# Mutating a nanobody against a phosphotransferase EIIB protein

The target is the phosphotransferase system EIIB protein of Arcanobacterium, or possibly one domain of it: MNELAEDFVLGLGGAENIIEAVPAYTRIRIEVGSIGAVNEDLLRAAGAHGVVRQKHYIQLIVGPSADELARAICDLIVA

The starting binder is a nanobody of 123 residues: QVQLVESGGGLVQAGGSLRLSCAASGSIPSKNIKGWYRQAPGKERELVAAILISGNTVYADSVKGRFTISRDNAKNTVYLQMNSLKPEDTAVYYCNFNFLRRVGGLPPAEEYWGKGTPVTVSS

Co-folded model of the target and the binder:
């Protein structure tokens, strides 16, 4: 999980680009500083089944581990 | 200063094979994402294959079953074995390294690209 979360943080443009990550069901809703810094190819490679832009947010469709992954991402951006 | 040095490109006939290598010089974190991208004339650069920190791999649909990405983390090197090459694989191939570098505060993502190595597949 920790290495997978690192992959997602890199795909999201680094810890400094992630403002918030909130899980819901099989998705994680991520508020980012710059959408341009998000690398969708890397997010899909890390395991995102889908990447959806919603105004100022990115929704990652990741499946049943969404809660655990969102927590791991949040732990990386406060460290 | 990080520099990526690619090798292994060239001219090959359809059905042939090439093995690309890319090594990073300089100090980089041991945890990094390594990838291969390609750009054909008049087209946008596209992901060919990547191997992630987790060990997960991804391939473009057009290369699945023909290309294999691998890495040697101790040497900060990534490889792309390209088999059953087709004229459509003709492009400049670029290696790419992504990592988090801690330089105080929140760790920024750092991205480095090689200069590219041309691959031409003749029919």
């Amino acid at each position: 999980m920790n290495e997978l979360a690192e992959d997602f943080v890199l795909g999201l443009g680094g810890a400094e680009n992630i403002i918030e990550a909130v899980p819901a069901y099989t998705r994680i809703r991520i508020e980012v500083g710059s959408i341009g810094a998000v690398n969708e190819d890397l997010l899909r490679a890390a395991g995102a089944h889908g990447v959806v832009r919603q105004k100022h947010y990115i929704q990652l469709i990741v499946g049943p581990s969404a809660d655990e992954l969102a927590r791991a991402i949040c732990d990386l951006i406060v460290a | 200063q990080v520099q990526l040095v690619e090798s292994g490109g060239g001219l090959v006939q359809a059905g042939g094979s090439l093995r690309l290598s890319c090594a990073a010089s300089g100090s980089i974190p041991s945890k990094n994402i390594k990838g291969w991208y390609r750009q054909a004339p008049g087209k946008e650069r596209e992901l060919v294959a990547a191997i992630l920190i987790s060990g997960n791999t991804v391939y473009a649909d057009s290369v699945k079953g023909r290309f294999t990405i691998s890495r040697d983390n101790a040497k900060n090197t990534v490889y792309l074995q390209m088999n059953s090459l087709k004229p459509e694989d003709t492009a400049v191939y670029y290696c790419n390294f992504n990592f988090l570098r801690r330089v105080g505060g929140l760790p920024p993502a750092e991205e480095y690209w090689g200069k590219g190595t041309p691959v031409t597949v003749s029919s």

The site combines an acidic helix face (target E3, E6 and D7) with nonpolar side chains (target V9, L10, L42, A45 and A46). The binder's CDR1 and CDR2 loops cover most of it, while CDR3 runs from target V9 and L10 toward A15, E16 and I77. Residues are numbered sequentially along each chain, without an antibody numbering scheme.

Nothing here has been assayed: all structures and effects on binding are a model's predictions. Each round mutates the parent, the best binder so far.

## I33L + V58M

What happens when nonpolar residues replace I33 in CDR1, which rests against target D7, L10 and L42, and V58 in CDR2, which touches target A45?

The ranking is essentially unchanged, and the parent stays. L33 keeps only L42, M58 still meets A45, and binder N98 now reaches L10. These similar side chains seem to be tolerated together.

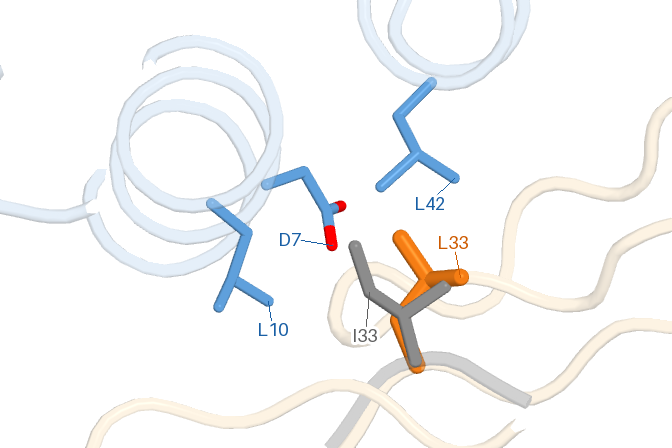
I33L is shown near target D7, L10 and L42, with the old side chain gray, the new one orange and target residues blue. The close-ups each come from a single predicted structure, whose polar contacts are dashed; the text follows the consensus of the predictions, so the two can differ.

## K31H + N98L

Binder K31 forms a salt bridge with target E6, and N98 in CDR3 only grazes target L10 and L42. How do histidine and leucine compare?

The pair ranks better and becomes the parent. H31 lies against E3 and E6 and hydrogen-bonds to E6, while L98 packs against L10. Binder N56 gains a hydrogen bond to the target's A45 backbone, though I33 and I53 lose some packing. Leucine plausibly suits the nonpolar L10 better than an amide does, but either mutation could be responsible.

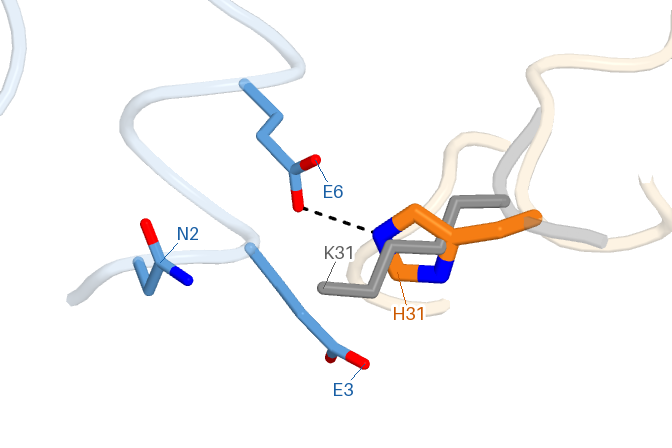
K31H is shown with target N2, E3 and E6.

## L52H + I53N + R102A

In CDR2, L52 contacts target D7, A45 and A46, and I53 touches E3 and hydrogen-bonds to D7 through its backbone. R102 in CDR3 brushes target L76. What comes of changing all three?

The variant is far inferior by the score. The model cannot place it with confidence, so no new contacts can be described. Making neighboring nonpolar residues polar may undermine CDR2's fit.

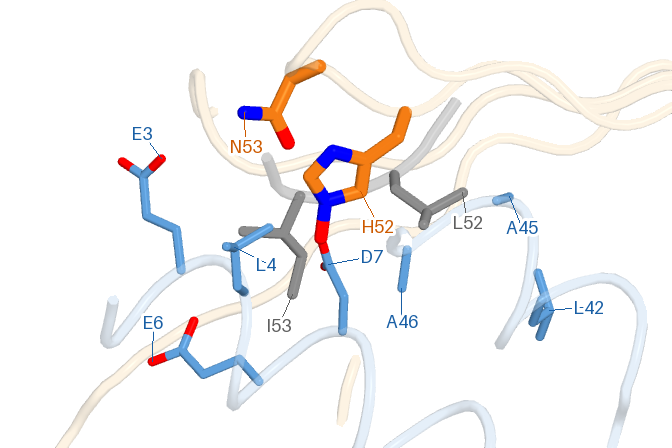
L52H and I53N are shown with target residues including E3, D7, A45 and A46.

## I53Y + S54G + F99W

Binder I53 sits against target E3, S54 hydrogen-bonds to D7 through backbone and side chain, and F99 lies at the edge of L10. How does this combination fare?

It is predicted to bind far worse. Y53 still touches E3, but positions 53 and 54 lose their hydrogen bonds to D7, and binder H31 switches its bond from E6 to D7. W99 remains marginal. A bulky ring beside a flexible glycine probably shifts the backbone that holds D7.

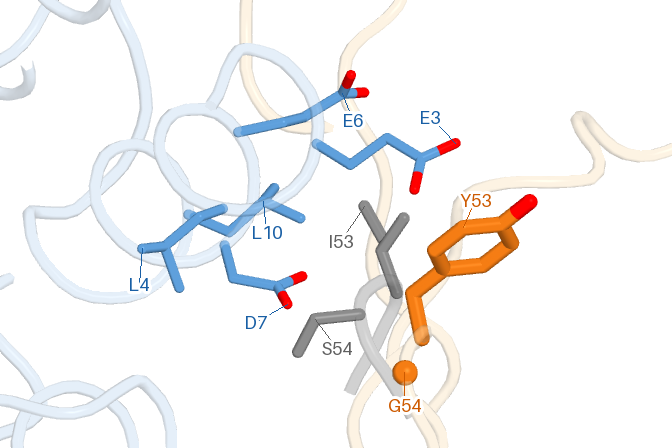
I53Y and S54G are shown with target E3, L4, E6, D7 and L10.

## L52F + L100H

What do rings do in place of binder L52, against target D7, A45 and A46, and L100, against target V9 and L10?

They underperform in silico. F52 adds L42 to its contacts, and H100 adds G14 and hydrogen bonds to E6 and the A15 backbone. Meanwhile, binder H31 loses its packing on E3 and E6, and framework L47 leaves target D41. The rings may win their new contacts at the expense of the overall fit.

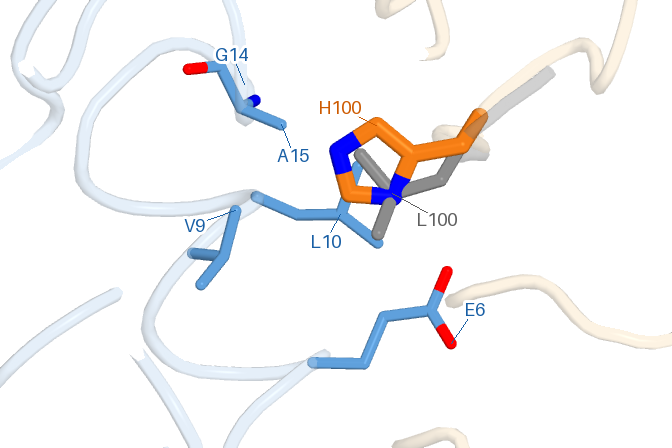
L100H is shown with target E6, V9, L10, G14 and A15.

## A50K + S54M

Binder A50 only skims target L42, while S54 hydrogen-bonds to D7. What is the effect of longer side chains at these CDR2 positions?

The design ranks worse. K50 finds no stable partner, and binder L47 loses D41. M54 gives up the side-chain bond to D7, keeps the backbone bond and packs against target E3 and L4. An unpaired charge near the nonpolar L42 is a plausible cost, though the mutations are not separated.

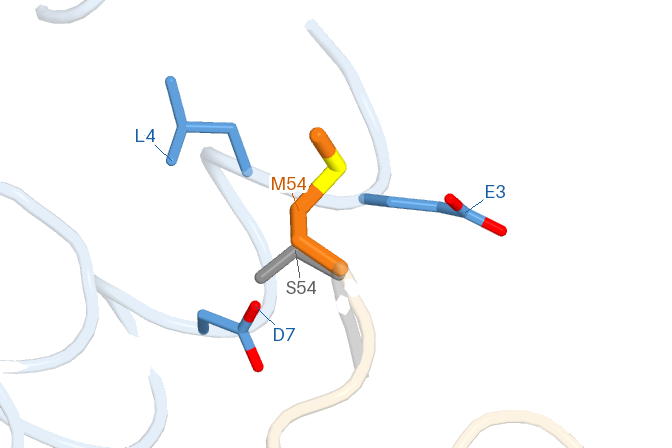
S54M is shown with target E3, L4 and D7.

## H31K + R102P + P107N

Binder H31 touches target E3 and E6, R102 grazes L76, and P107 rests on A15 with a hydrogen bond between their backbones. What follows from restoring lysine and altering CDR3?

The combination is predicted to be advantageous and is the new parent. K31 recovers the E6 salt bridge. N107 leaves A15, hydrogen-bonds to the L76 backbone and packs against A79, which P102 touches lightly. Binder G105 forms a backbone-to-backbone bond with A79, although L106 loses I77. The gain may come from this hold on the end of the target chain, from the charge pair, or both.

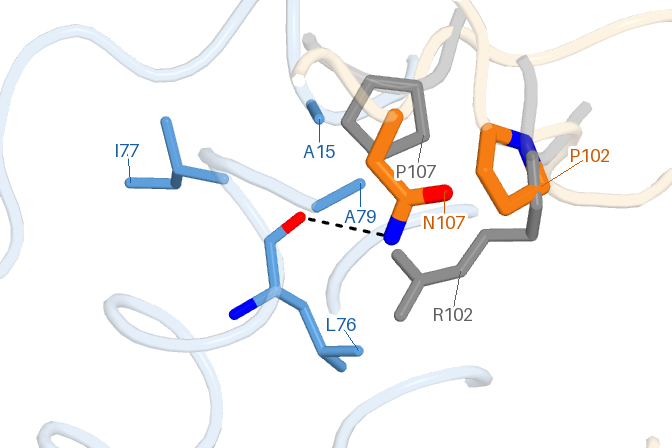
P107N and R102P are shown with target A15, L76, I77 and A79.

## K31R + I33Y + S54L

Binder K31 pairs with target E6, I33 covers L10 and L42, and S54 bonds to D7. How does the interface respond to larger residues at all three?

The result ranks far worse. R31 preserves the salt bridge, and L54 meets target L4 while keeping its backbone bond to D7. Y33 loses L10, binder L47 loses D41, and N107 no longer packs against A79. Tyrosine may be too bulky for the spot between L10 and L42, though it is not tested alone.

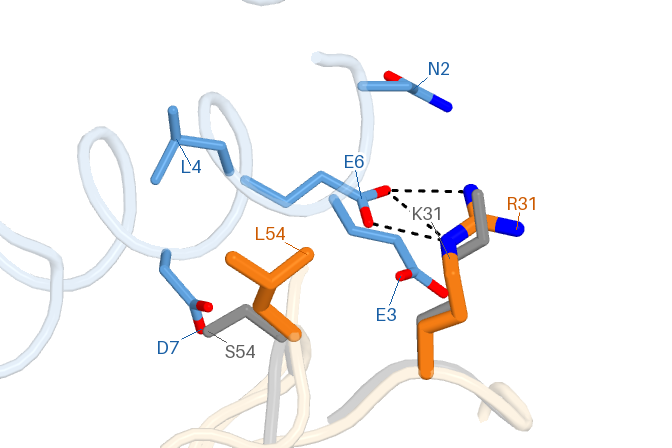
K31R and S54L are shown with target N2, E3, L4, E6 and D7.

## L98P + A109G

In CDR3, L98 packs against target L10, and the A109 backbone hydrogen-bonds to target E16. What do proline and glycine do here?

They are predicted to be damaging. P98 scarcely reaches L10, G109 has no lasting contact, and binder G105 and N107 lose their hold on L76 and A79. Proline restricts a backbone and glycine loosens it, so the loop probably changes shape.

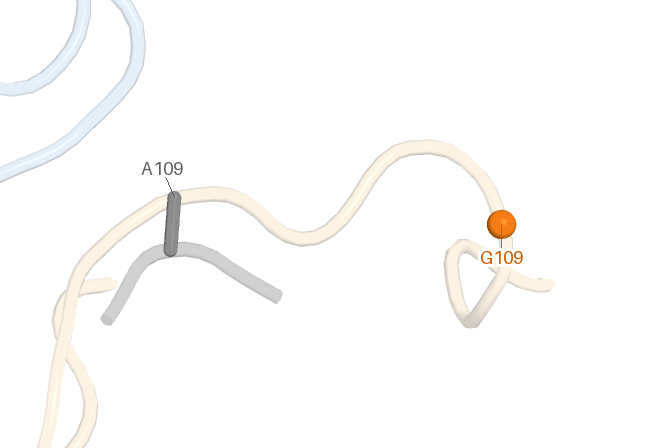
A109G is shown with the old binder laid onto the new pose and no target residue near enough to draw.

## S54G + V58Q

How does the binder fare with glycine for S54, which bonds to target D7, and glutamine for V58, which touches target A45?

It is inferior by the score. G54 retains the backbone bond to D7, and Q58 still meets A45. Glycine likely costs something by removing the side-chain bond and offering nothing in exchange, and a polar amide may suit A45 less well than valine.

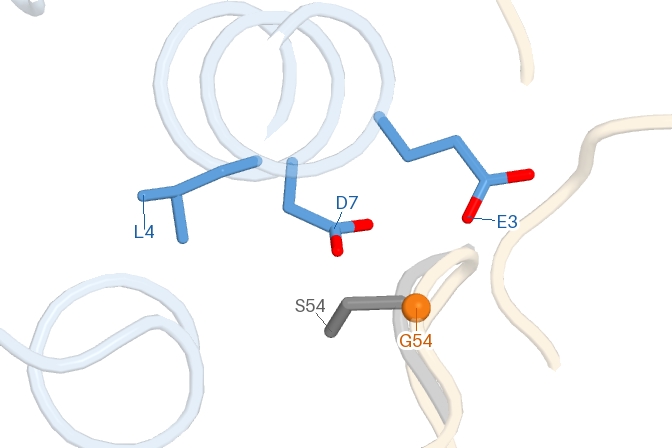
S54G is shown with target E3, L4 and D7.

## I33Y + L100F + G105I

Binder I33 contacts target L10 and L42, L100 contacts V9 and L10, and G105 bonds to the A79 backbone. What does added bulk do?

The variant underperforms by a wide margin in silico. F100 adds G14, but Y33 again loses L10, and I105 loses the A79 bond. Binder N107 lets go of L76 and A79, and N56 of A45. Tyrosine is again suspect, and position 105 may need a backbone shape that glycine adopts more easily.

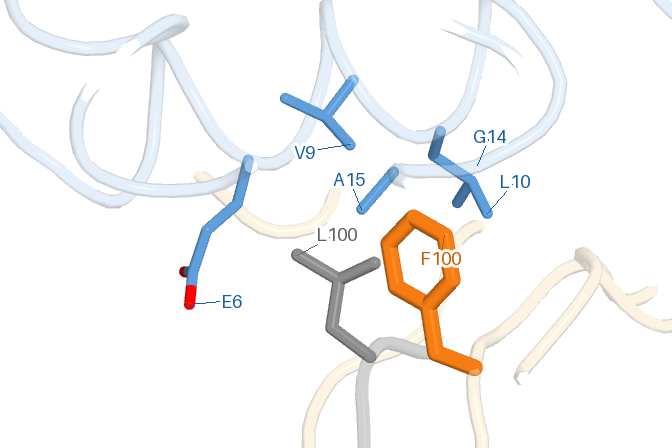
L100F is shown with target E6, V9, L10, G14 and A15.

## L52Q + L106F

Binder L52 lies against target D7, A45 and A46, while L106 now only brushes A79. How do glutamine and phenylalanine rank?

They rank worse. Q52 keeps those contacts and adds hydrogen bonds to the backbone of L42 and A46, while F106 stays peripheral. The contacts do not explain the drop, though the new bonds may fail to repay the cost of taking an amide out of water.

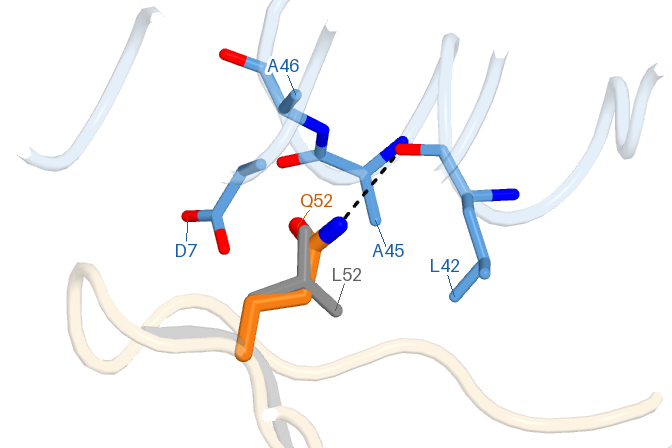
L52Q is shown with target D7, L42, A45 and A46.

## K31I + I53M

Binder K31 pairs with target E6, and I53 touches E3 and E6 while its backbone bonds to D7. What happens with isoleucine and methionine?

The design is predicted to bind far worse. I31 touches E6 but can offer neither a charge nor a side-chain hydrogen bond. M53 keeps E6 and the D7 bond but loses E3. Leaving this acidic face without a polar partner at 31 is a likely contributor.

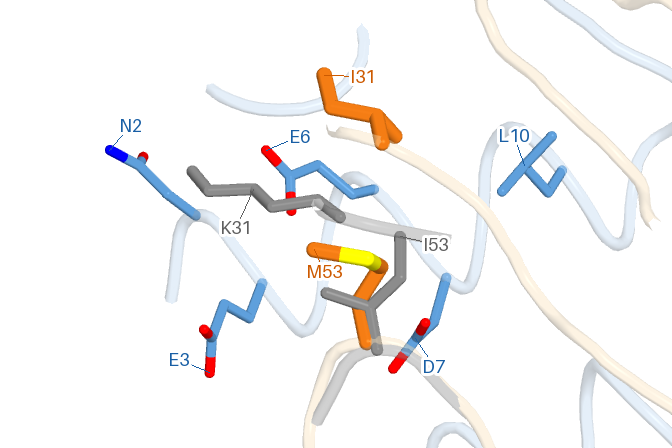
I53M and K31I are shown with target N2, E3, E6, D7 and L10.

## S54L + P108H

Binder S54 hydrogen-bonds to target D7, and P108 in CDR3 makes only glancing contact with target E16. What do leucine and histidine bring?

The pair outperforms the parent in silico and replaces it. L54 trades the side-chain bond for packing against target L4 and keeps its backbone bond to D7. H108 settles against E16. Binder L100 gains E6, L106 regains I77, and N107 bonds to the A15 backbone. Both nonpolar packing and a better-seated CDR3 could contribute. The earlier loss with S54L therefore probably owed more to the mutations accompanying it.

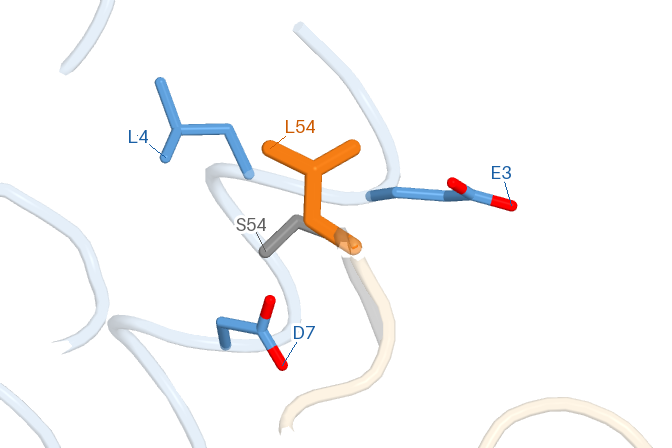
S54L is shown with target E3, L4 and D7.

## I53V + A109L

Binder I53 now packs against target E3, E6 and D7, and A109 bonds to E16 through its backbone. What if one shrinks and the other grows?

The change is predicted to be damaging. L109 keeps its bond and adds target L10 and G13, but V53 loses E6, and binder K31 loses its salt bridge. Isoleucine's extra carbon may help support that charge pair, or L109 may shift the pose.

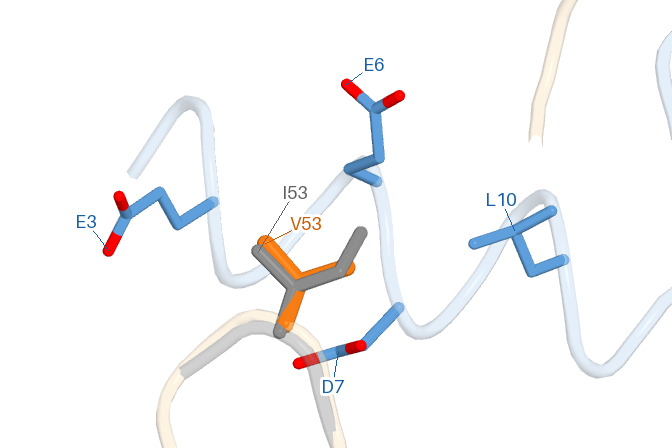
I53V is shown with target E3, E6, D7 and L10.

## I53S + L106V

What is the effect of smaller residues at binder I53, against target E3, E6 and D7, and L106, against target I77?

The variant ranks worse, so the parent stays. S53 adds a side-chain hydrogen bond to D7 but loses its packing, and binder L54 loses its backbone bond to D7. V106 moves from I77 to A15. Binder K31 gains a salt bridge with E3, and Y37 a hydrogen bond to target N39, but these apparently do not make up for the losses.

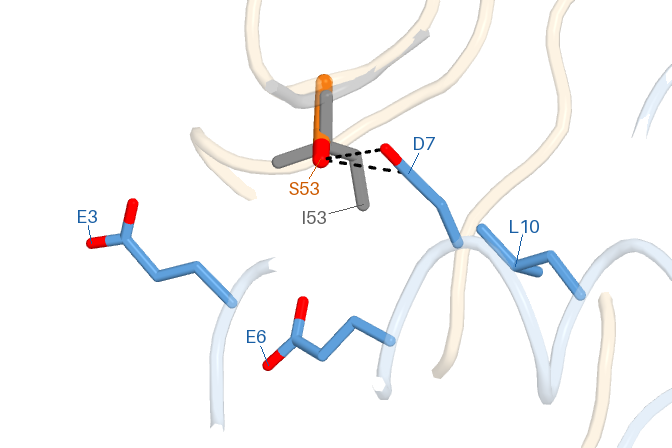
I53S is shown with target E3, E6, D7 and L10.

## The final design

The best design overall carries S54L + N98L + R102P + P107N + P108H, with position 31 back at lysine. It ranks far better than the start, and its predicted interface is confident.

Its sequence is: QVQLVESGGGLVQAGGSLRLSCAASGSIPSKNIKGWYRQAPGKERELVAAILILGNTVYADSVKGRFTISRDNAKNTVYLQMNSLKPEDTAVYYCNFLFLRPVGGLNHAEEYWGKGTPVTVSS

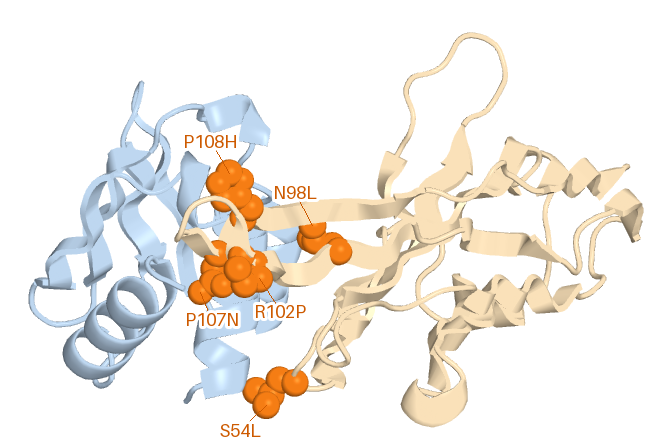
The final complex is shown with the target pale blue, the binder pale orange and side chains that differ from the start as orange spheres.

## What this target wants from a binder

Because mutations always come in groups, these preferences are inferences. On the acidic helix, the predictions favor lysine or histidine at binder position 31 to engage target E6, and backbone hydrogen bonds from 53 and 54 to target D7. Every variant that replaces I53 ranks lower. Position 54 works with serine bonding to D7 or leucine reaching L4.

Over target V9, L10, L42, A45 and A46, they favor medium-sized aliphatic side chains: binder I33, L52, V58, L98 and L100. Farther along CDR3, they favor G105 and N107 hydrogen-bonding to the target backbone at A15, L76, I77 and A79, with P102 against A79, L106 against I77, and H108 and A109 at E16.

The predictions weigh against rings at 33, 52, 53 or 100, polar side chains at 52 or 53, lysine at 50, isoleucine at 31 or 105, proline at 98, and glycine at 54 or 109. Extra hydrogen bonds do not guarantee a better rank, especially when they replace nonpolar packing.